Reading a minibinder interface on a bacterial SRPBCC family protein, one mutant at a time

The target is an SRPBCC family protein from Bacteria, possibly one domain of a longer chain. Proteins of this family typically fold around a deep cavity that can hold greasy ligands.

Target sequence: MAQVVNTIQINGSLEAIFDLVTTTRFWPQWRPATTGVGGVTERPMLPGDKIRERAVIGGKTYEGNWTVVDHTRPARVVLLMESGRIKISYSFQVSGSTTEFKRELEFHPEDFGAADPAALEKFMHAQSEQALQKLKALVEAILQAETRLEIGD

The binder is an 83-residue helical minibinder.

Starting binder sequence: MTKRDVKELVRKVVENPEKGIEITDEFFEKLGIKTPAEKLLVVYLVTYRLSKAHYRVPNIDKERAEKIKAALDALEEVKKRVQ

Predicted starting complex, target first:
């Protein structure tokens, strides 16, 4: 079992960021590998929700079924793959005037047929970093647009 | 143009989800939104607000939830069109 951990500071409230992160309709916009989502896509996650994901990793298509197995809005949500072999944890903490968003990914390198497990871990860490950067950009853009529309141009 | 226009659009869909949602060129013009990137951001904002609008509505509104999901699918088509 391997684990990668990434963090980022996002300008926004815990609740706003939690709700966007857990609304899977947005996943293709910030998760680089995600090409499609199904199951509960129309609202933020609740405990026990089922999410279907199609992803492309290294040119190969993967389909995954996630279950929300831990949920404390706005602080934390945990997704477990149906196989039991992949787990994602999202954590949200106040950090001064911003939110610290943390993503933990637990996986088994042998499941990906990796000849070099350390290289796969490095790839997964880099992919997660890209995802967090895209998430930050998306969230901040949406929240800034909302604010600007309130006062006029 | 103000947050009121976006909020009103979302409210109309929540109140009458069977009518769906339309984001037209007139809507973008009214908001002063011209570039594809700006239009896409407005679509994301409407999607975000609509998704949250029924967040606290429990299981009793399954038919409503399906109609809201259909409205969100229509927004996905607008997303493709403005890009």
């Amino acid at each position: 079992m391997a684990q990668v951990v990434n963090t980022i500071q996002i300008n926004g409230s815990l609740e706003a960021i939690f709700d966007l992160v857990t609304t899977t309709r947005f996943w293709p916009q910030w998760r680089p590998a995600t090409t499609g989502v199904g199951g509960v896509t129309e609202r933020p996650m609740l405990p026990g929700d089922k999410i279907r994901e199609r992803a492309v990793i290294g040119g190969k298509t993967y389909e995954g079924n996630w279950t929300v197995v831990d949920h404390t809005r706005p602080a934390r949500v945990v997704l477990l793959m149906e196989s039991g072999r992949i787990k994602i944890s999202y954590s949200f903490q106040v950090s001064g005037s911003t939110t610290e968003f943390k993503r933990e990914l637990e996986f088994h390198p042998e499941d990906f047929g990796a000849a070099d497990p350390a290289a796969l871990e490095k790839f997964m860490h880099a992919q997660s970093e890209q995802a967090l950067q895209k998430l930050k950009a998306l969230v901040e853009a949406i929240l800034q647009a909302e604010t600007r529309l309130e006062i006029g141009d | 143009m103000t947050k009121r226009d976006v909020k009103e659009l979302v409210r109309k869909v929540v109140e009458n989800p069977e009518k769906g949602i339309e984001i037209t060129d007139e809507f973008f013009e009214k908001l002063g939104i011209k570039t594809p990137a700006e239009k896409l951001l407005v679509v994301y904002l409407v999607t975000y607000r609509l998704s949250k609008a029924h967040y606290r509505v429990p299981n009793i509104d399954k038919e409503r939830a399906e109609k809201i999901k259909a409205a969100l699918d229509a927004l996905e088509e607008v997303k493709k069109r403005v890009q």

The site combines a long target helix (L138, A141, I142, L143, A145, E146, L149) and the tail after it (E150, I151, D153) with a shorter helical stretch (A16, L20, R25, F26, Q29) and a loop around E42, R43 and P44. So it has a greasy middle and a charged rim. In the starting model, binder helix 3 crosses the middle with L41, Y44, L45, T47 and Y48. Helix 4 brings K69, L72 and D73 to R25 and E42, and K3 on helix 1 reaches L149 and E150.

Nothing here has been tested at the bench: the structures are computed, and each effect is called from a structure prediction model's own score for the interface. Each mutant is built on the baseline, meaning the best design so far, and compared with it.

1. The first mutant carries L72W, on binder helix 4. It ranks far worse than the baseline, which stays. L72 packs on target R25 and E42; W72 keeps both and adds F26. Elsewhere, binder Y48 loses the side-chain hydrogen bond it makes to the backbone of A16, and K52 loses D19. The larger indole may crowd this spot and disturb its neighbors.

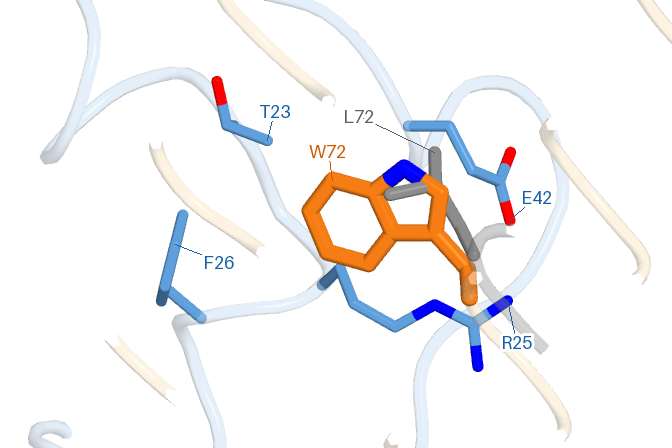
Close-up of L72W, with the old side chain gray, the new one orange, and target residues T23, R25, F26 and E42 blue. Here and below, any dashes link polar atoms that lie close in one sampled model; the discussion ignores those that don't recur across predictions.

2. The next replacement is K79L, further along helix 4. The modelled interface deteriorates sharply, and the baseline is kept. K79 only grazes target Q29, and L79 has no reliably placed contacts. With so little contact before the change, the model gives no clear reason for so large a drop.

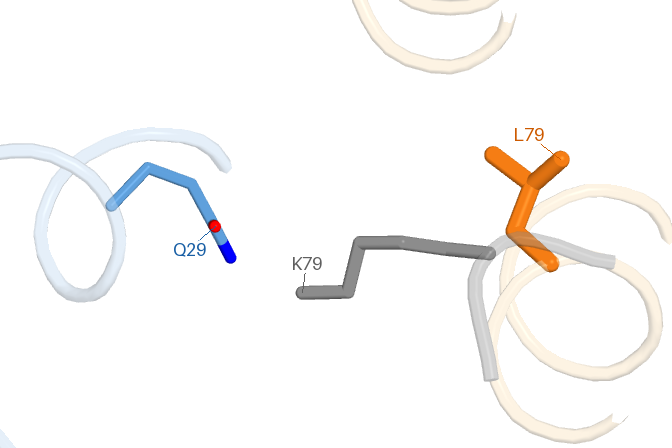
Close-up of K79L beside target residue Q29.

3. Here K52A trims a long side chain on helix 3. The mutant scores below the baseline, a plain loss rather than a huge one, and is not carried forward. K52 packs on target D19 and forms a salt bridge with it, while A52 just brushes D19 and P44. Losing that charge pairing is a likely contributor, though Y48 also loses its bond to A16.

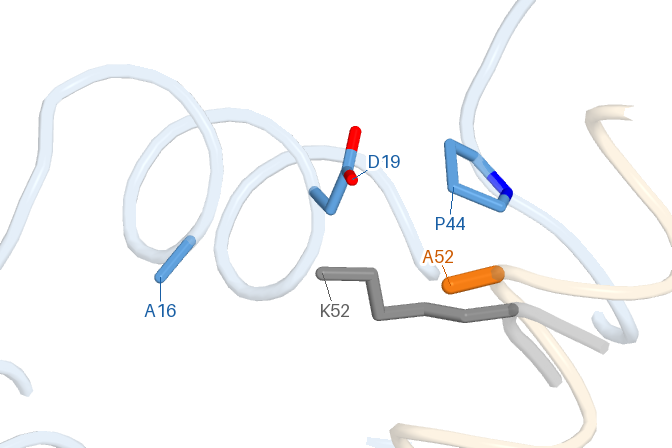
Close-up of K52A with target residues A16, D19 and P44.

4. Y44H replaces one aromatic residue with a smaller, more polar one in the middle of helix 3. It is predicted to boost binding and becomes the new baseline. Y44 packs on target F26, Q29, L138 and I142; H44 keeps all four and adds a hydrogen bond to Q29. That extra polar contact on top of the retained packing probably helps. K7 also gains a side-chain bond to the backbone of E150, even as Y48 loses A16 and D19.

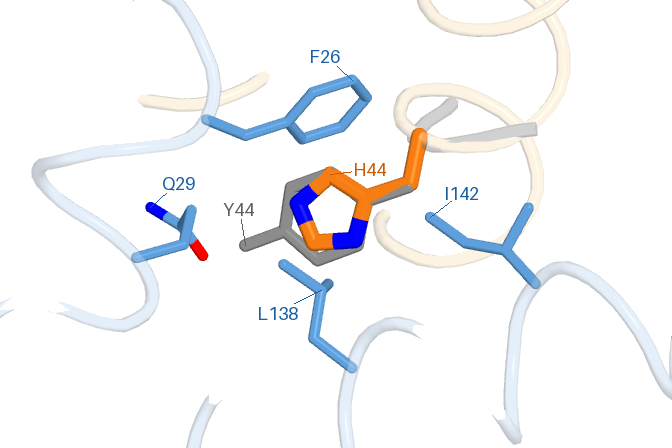
Close-up of Y44H with target residues F26, Q29, L138 and I142.

5. Three helix 3 replacements come together: H44W, R49K and S51E. The predicted effect is strongly negative, so H44 stays in the baseline. In that baseline, H44 has the contacts just described, R49 pairs with target E146 and D153, and the S51 side chain bonds to the backbone of E42. None of the new residues is placed reliably. One plausible problem is E51, which brings negative charge near E42, but the three effects can't be separated.

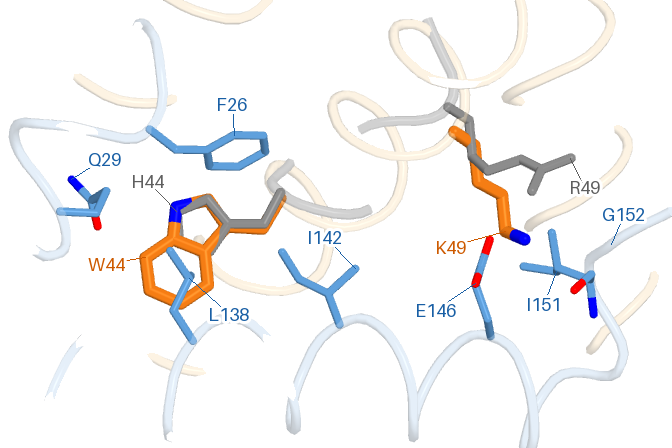
Close-up of H44W and R49K, the mutant laid onto the earlier design's pose, with target residues F26, Q29, L138, I142, E146, I151 and G152.

6. K3Y on helix 1 is paired with L72R on helix 4. This mutant ranks much worse, and the baseline stands. K3 packs on target L149 and forms a salt bridge with E150; L72 packs on R25 and E42. The model can't settle either new side chain. R72 would put a positive charge near R25, which may repel it, but the share owed to K3Y is unknown.

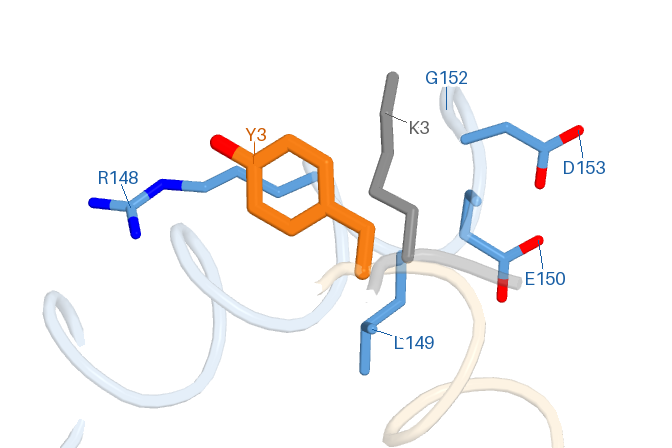
Close-up of K3Y with target residues R148, L149, E150, G152 and D153.

7. L45E is a lone replacement on helix 3. It is predicted to diminish binding severely, and L45 is retained. L45 packs on target E146 and I151, whereas no contacts can be trusted for E45. A glutamate facing E146 sets like charge against like, and it gives up a greasy partner for I151.

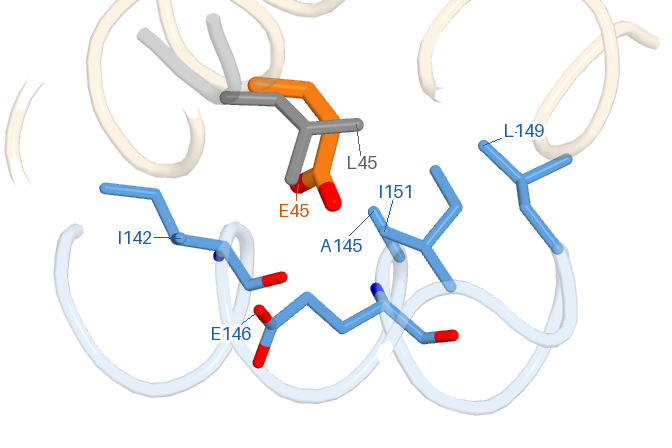
Close-up of L45E, the mutant laid onto the earlier design's pose, with target residues I142, A145, E146, L149 and I151.

8. This mutant combines L41V, K79W and Q83L. It scores far below the baseline and is dropped. L41 packs on target A141 and A145, but V41 touches I142 instead. W79 packs on Q29, and L83 finds no lasting partner. The whole pose shifts, and K3 loses its salt bridge with E150. The shorter valine may fill its groove less well, though no single replacement can be blamed.

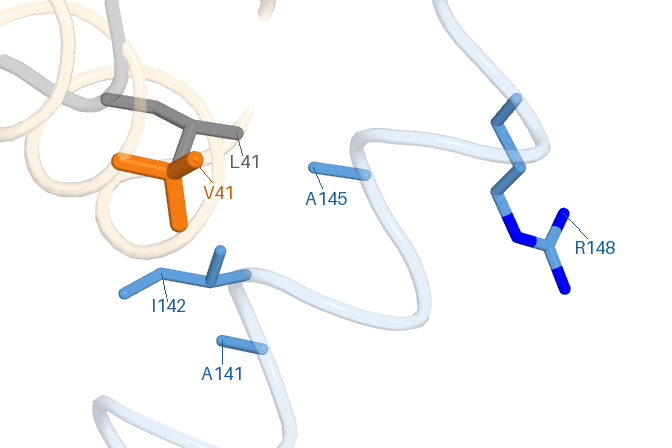
Close-up of L41V with target residues A141, I142, A145 and R148.

9. L72V tests a smaller greasy side chain at position 72. The modelled interface deteriorates badly, and L72 remains. V72 still packs on target E42 but no longer on R25, although nearby E76 picks up a salt bridge with R25. The shorter side chain probably reaches too little, and K7 and V10 on helix 1 also lose contacts with the target's tail.

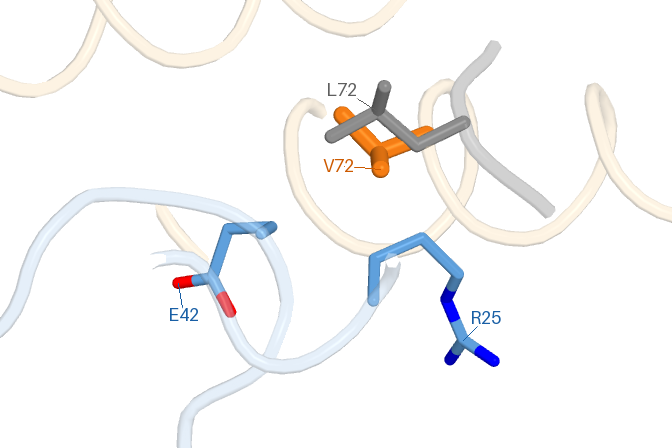
Close-up of L72V with target residues R25 and E42.

10. L41F, H54I and Y55I all fall on helix 3. Together they rank far worse, leaving the baseline unchanged. L41 packs on target A141 and A145, H54 on E42 and R43, and Y55 on R43, P44 and L46; their substitutes have no dependable placement. Purely greasy isoleucines seem a poor match for the charged E42 and R43, but L41F may matter just as much.

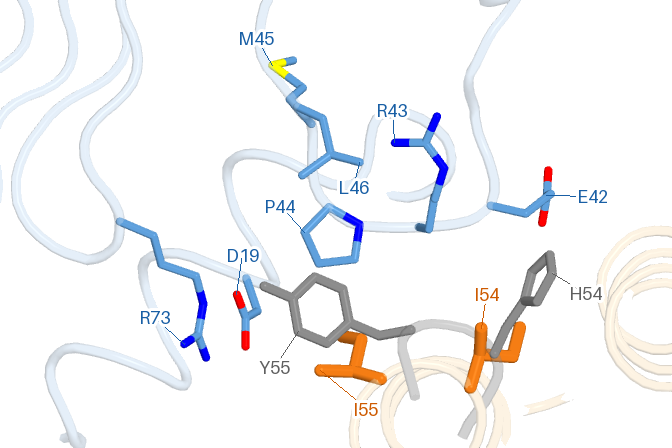
Close-up of Y55I and H54I with target residues D19, E42, R43, P44, M45, L46 and R73.

11. Helix 1 takes K7I and V10L, while helix 4 takes K79L. The predicted effect is heavily negative, and none of the three is kept. I7 moves to target L149 and no longer bonds to the backbone of E150; L10 holds on to I151; L79 packs on Q29. Meanwhile H44 and Y48 each lose a greasy contact. These changes don't single out a cause.

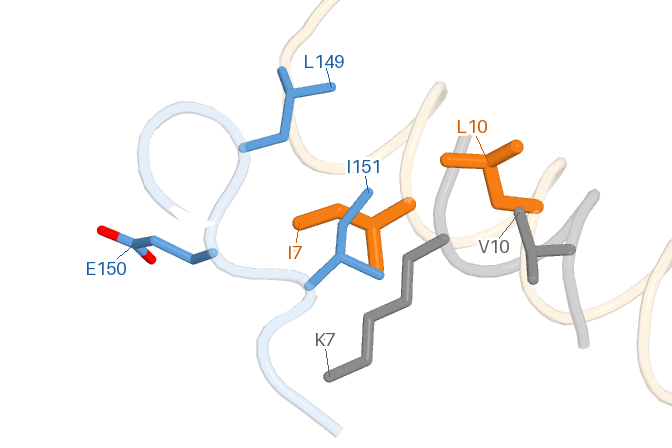
Close-up of K7I and V10L with target residues L149, E150 and I151.

12. S51E, K52Y and Y55R are made together on helix 3. This mutant scores far below the baseline, which carries on as before. S51 bonds to the backbone of target E42, K52 only skims D153, and Y55 packs on R43, P44 and L46. The replacements have no trustworthy positions. R55 would sit near R43, another positive charge, which is one likely difficulty among three changes.

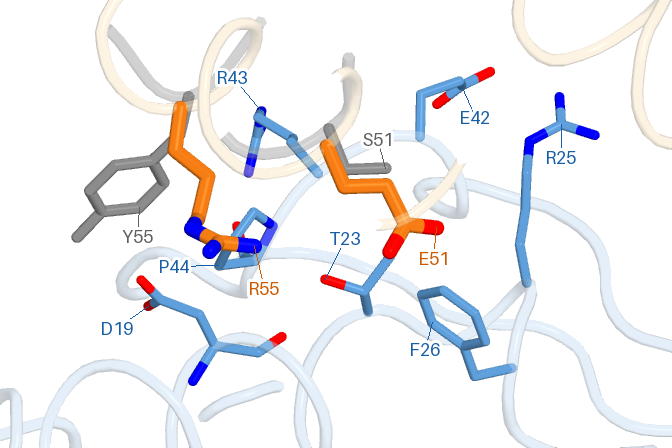
Close-up of Y55R and S51E, the mutant laid onto the earlier design's pose, with target residues D19, T23, R25, F26, E42, R43 and P44.

13. K3H, P58W and L72Y touch three separate places. Binding is predicted to suffer greatly, and the baseline holds. H3 loses the salt bridge with target E150 and hardly meets L149. Y72 keeps R25 but not E42, and position 58 is without a steady partner before and after. The weaker charge pairing at position 3 may contribute, but its share can't be isolated.

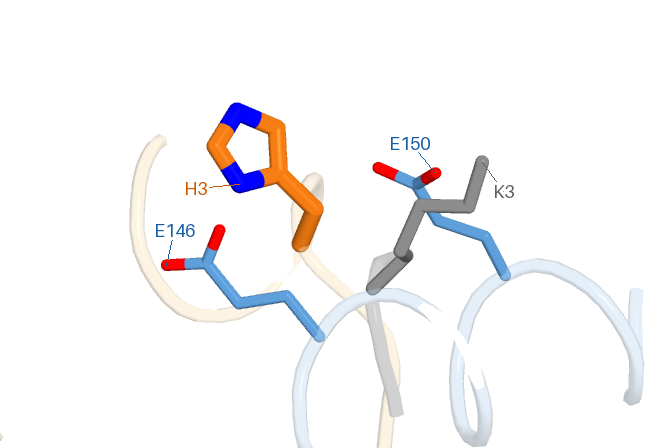
Close-up of K3H, the old binder laid onto the new pose, with target residues E146 and E150.

14. Two phenylalanines arrive on helix 4 through L72F and E76F. The mutant ranks far worse and is set aside. F72 packs on target E42 but loses R25, and F76 makes only passing contact with R25 and Q29. H44 also loses F26 and its hydrogen bond to Q29. Greasy rings probably offer little to such a charged patch, though the two can't be told apart.

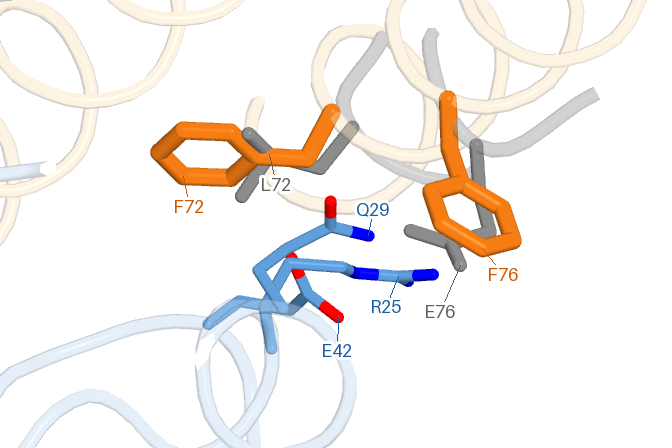
Close-up of L72F and E76F with target residues R25, Q29 and E42.

15. V6T on helix 1 joins K69E on helix 4. The modelled interface worsens dramatically, so both original residues stay. V6 packs on target L149 and K69 on E42, while neither newcomer is positioned with confidence. E69 turns a favorable charge match with E42 into a clash of like charges, a probable factor, with V6T's part unresolved.

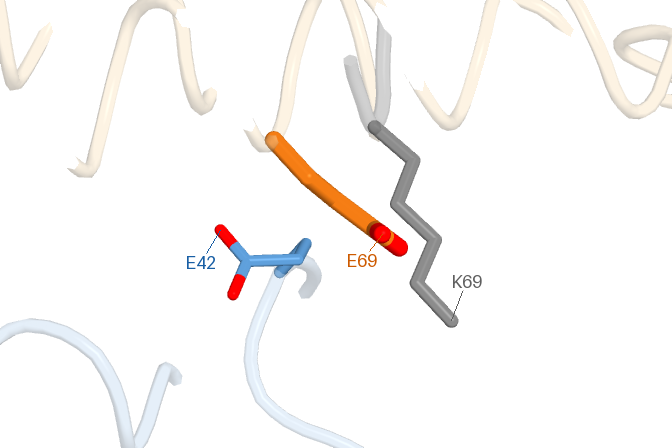
Close-up of K69E with target residue E42.

16. K52N, H54R and L72E are combined. Once more the mutant falls far short of the baseline, which is retained. K52 makes only slight contact with target D153, H54 packs on E42 and R43, and L72 on R25 and E42; the new contacts can't be read. E72 might pair with R25, but it also brings negative charge to E42, which may cost more.

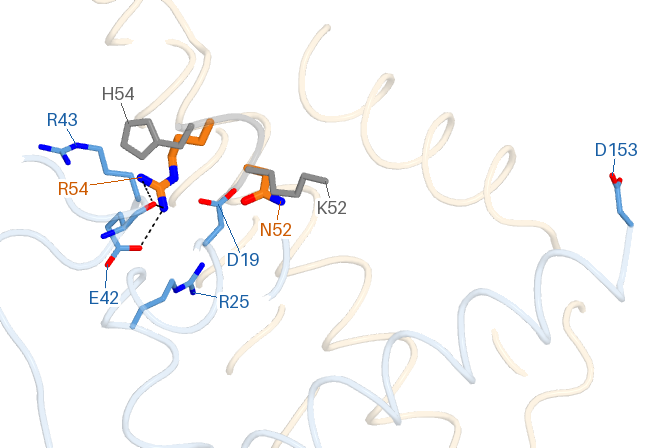
Close-up of H54R and K52N with target residues D19, R25, E42, R43 and D153.

17. Y48K is a single replacement at the center of helix 3. It is predicted to diminish binding greatly, and Y48 stays. Y48 packs on target L20, F26, I142 and L143, and K48 has no settled pose there. A charged lysine is a poor fit for such a greasy pocket, the likeliest reason for the drop.

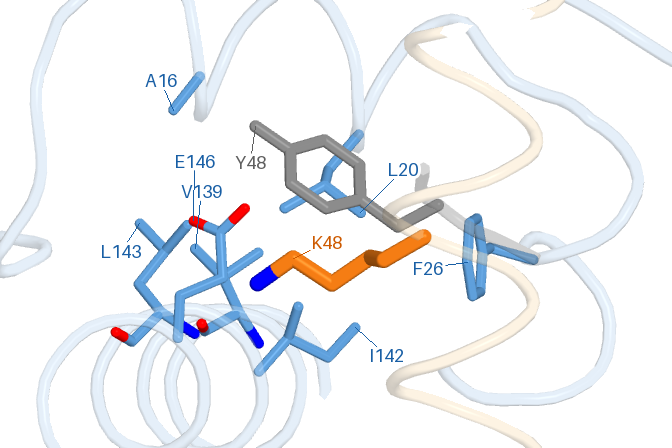
Close-up of Y48K, the mutant laid onto the earlier design's pose, with target residues A16, L20, F26, V139, I142, L143 and E146.

18. H54Y and L72N come as a pair. This mutant scores above the baseline and replaces it. Y54 packs on target E42 and R43 just as H54 does. N72 still packs on R25 and now hydrogen-bonds to E42, while E76 gains a salt bridge with R25. A small, neutral, polar residue seems to suit the space between those two charges, though H54Y may share the credit.

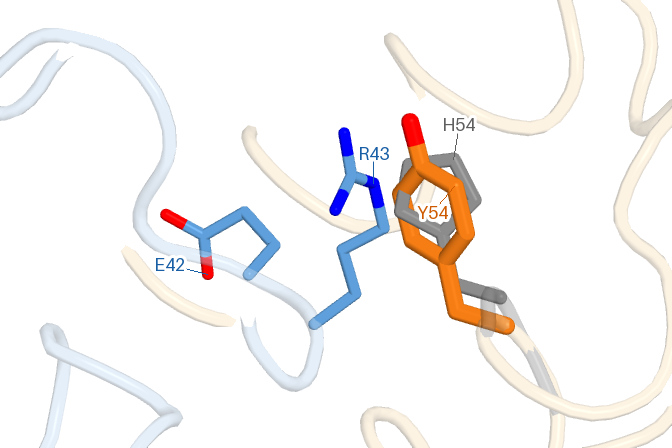
Close-up of H54Y with target residues E42 and R43.

19. R49L, P58E and R64L are made together. The modelled interface improves, and all three join the baseline. L49 keeps the packing on target I151 but gives up R49's salt bridge with E146. E58 gains packing and a salt bridge with R43, while position 64 has no steady contact either way. The new charge pair at R43 is a plausible source of the gain, but no mutant isolates it. K3 and K7 lose their polar contacts with E150.

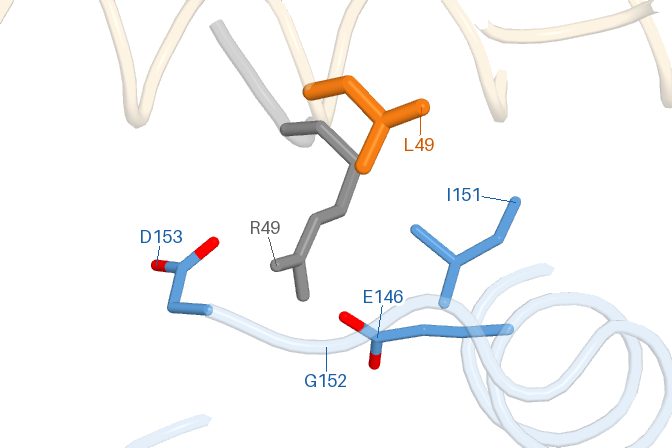
Close-up of R49L with target residues E146, I151, G152 and D153.

This last mutant is the best design overall, and it is predicted to bind far better than the starting one.

Final binder sequence: MTKRDVKELVRKVVENPEKGIEITDEFFEKLGIKTPAEKLLVVHLVTYLLSKAYYRVENIDKELAEKIKAANDALEEVKKRVQ

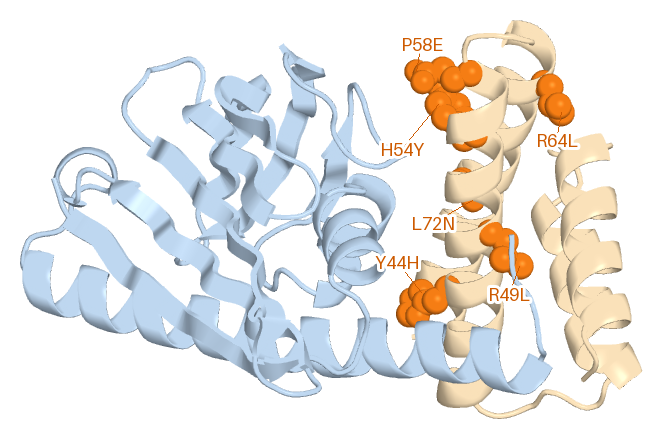
The whole final complex, target pale blue and binder pale orange, with side chains that differ from the start shown as orange spheres.

What does this target want from a binder? The predictions favor a greasy helix 3 core: L41 on A141 and A145, L45 by E146, and Y48 among L20, I142 and L143. Charge at 45 or 48 is predicted to be very costly, each shown by a single replacement. Position 44 favors histidine, which packs on the long helix and bonds to Q29.

Around the rim, the predictions favor matching charge and polarity. R25 is met by D73 and E76, R43 by E58, and E42 by K69 and N72. At position 72, every greasy, aromatic or charged replacement tried ranks far worse, and only asparagine appears in an improved design, alongside H54Y. Tyrosines at 54 and 55 suit the loop, and S51 is best left small.

K52 is worth keeping, since alanine there is predicted to weaken binding. K79 is too, though its few contacts don't say why. At the target's tail, leucine at 49 is compatible with a better design, so the old salt bridge there looks dispensable. Helix 1 is less clear: changes at K3, V6, K7 and V10 appear only in losing combinations, yet the best design manages without the polar contacts of K3 and K7.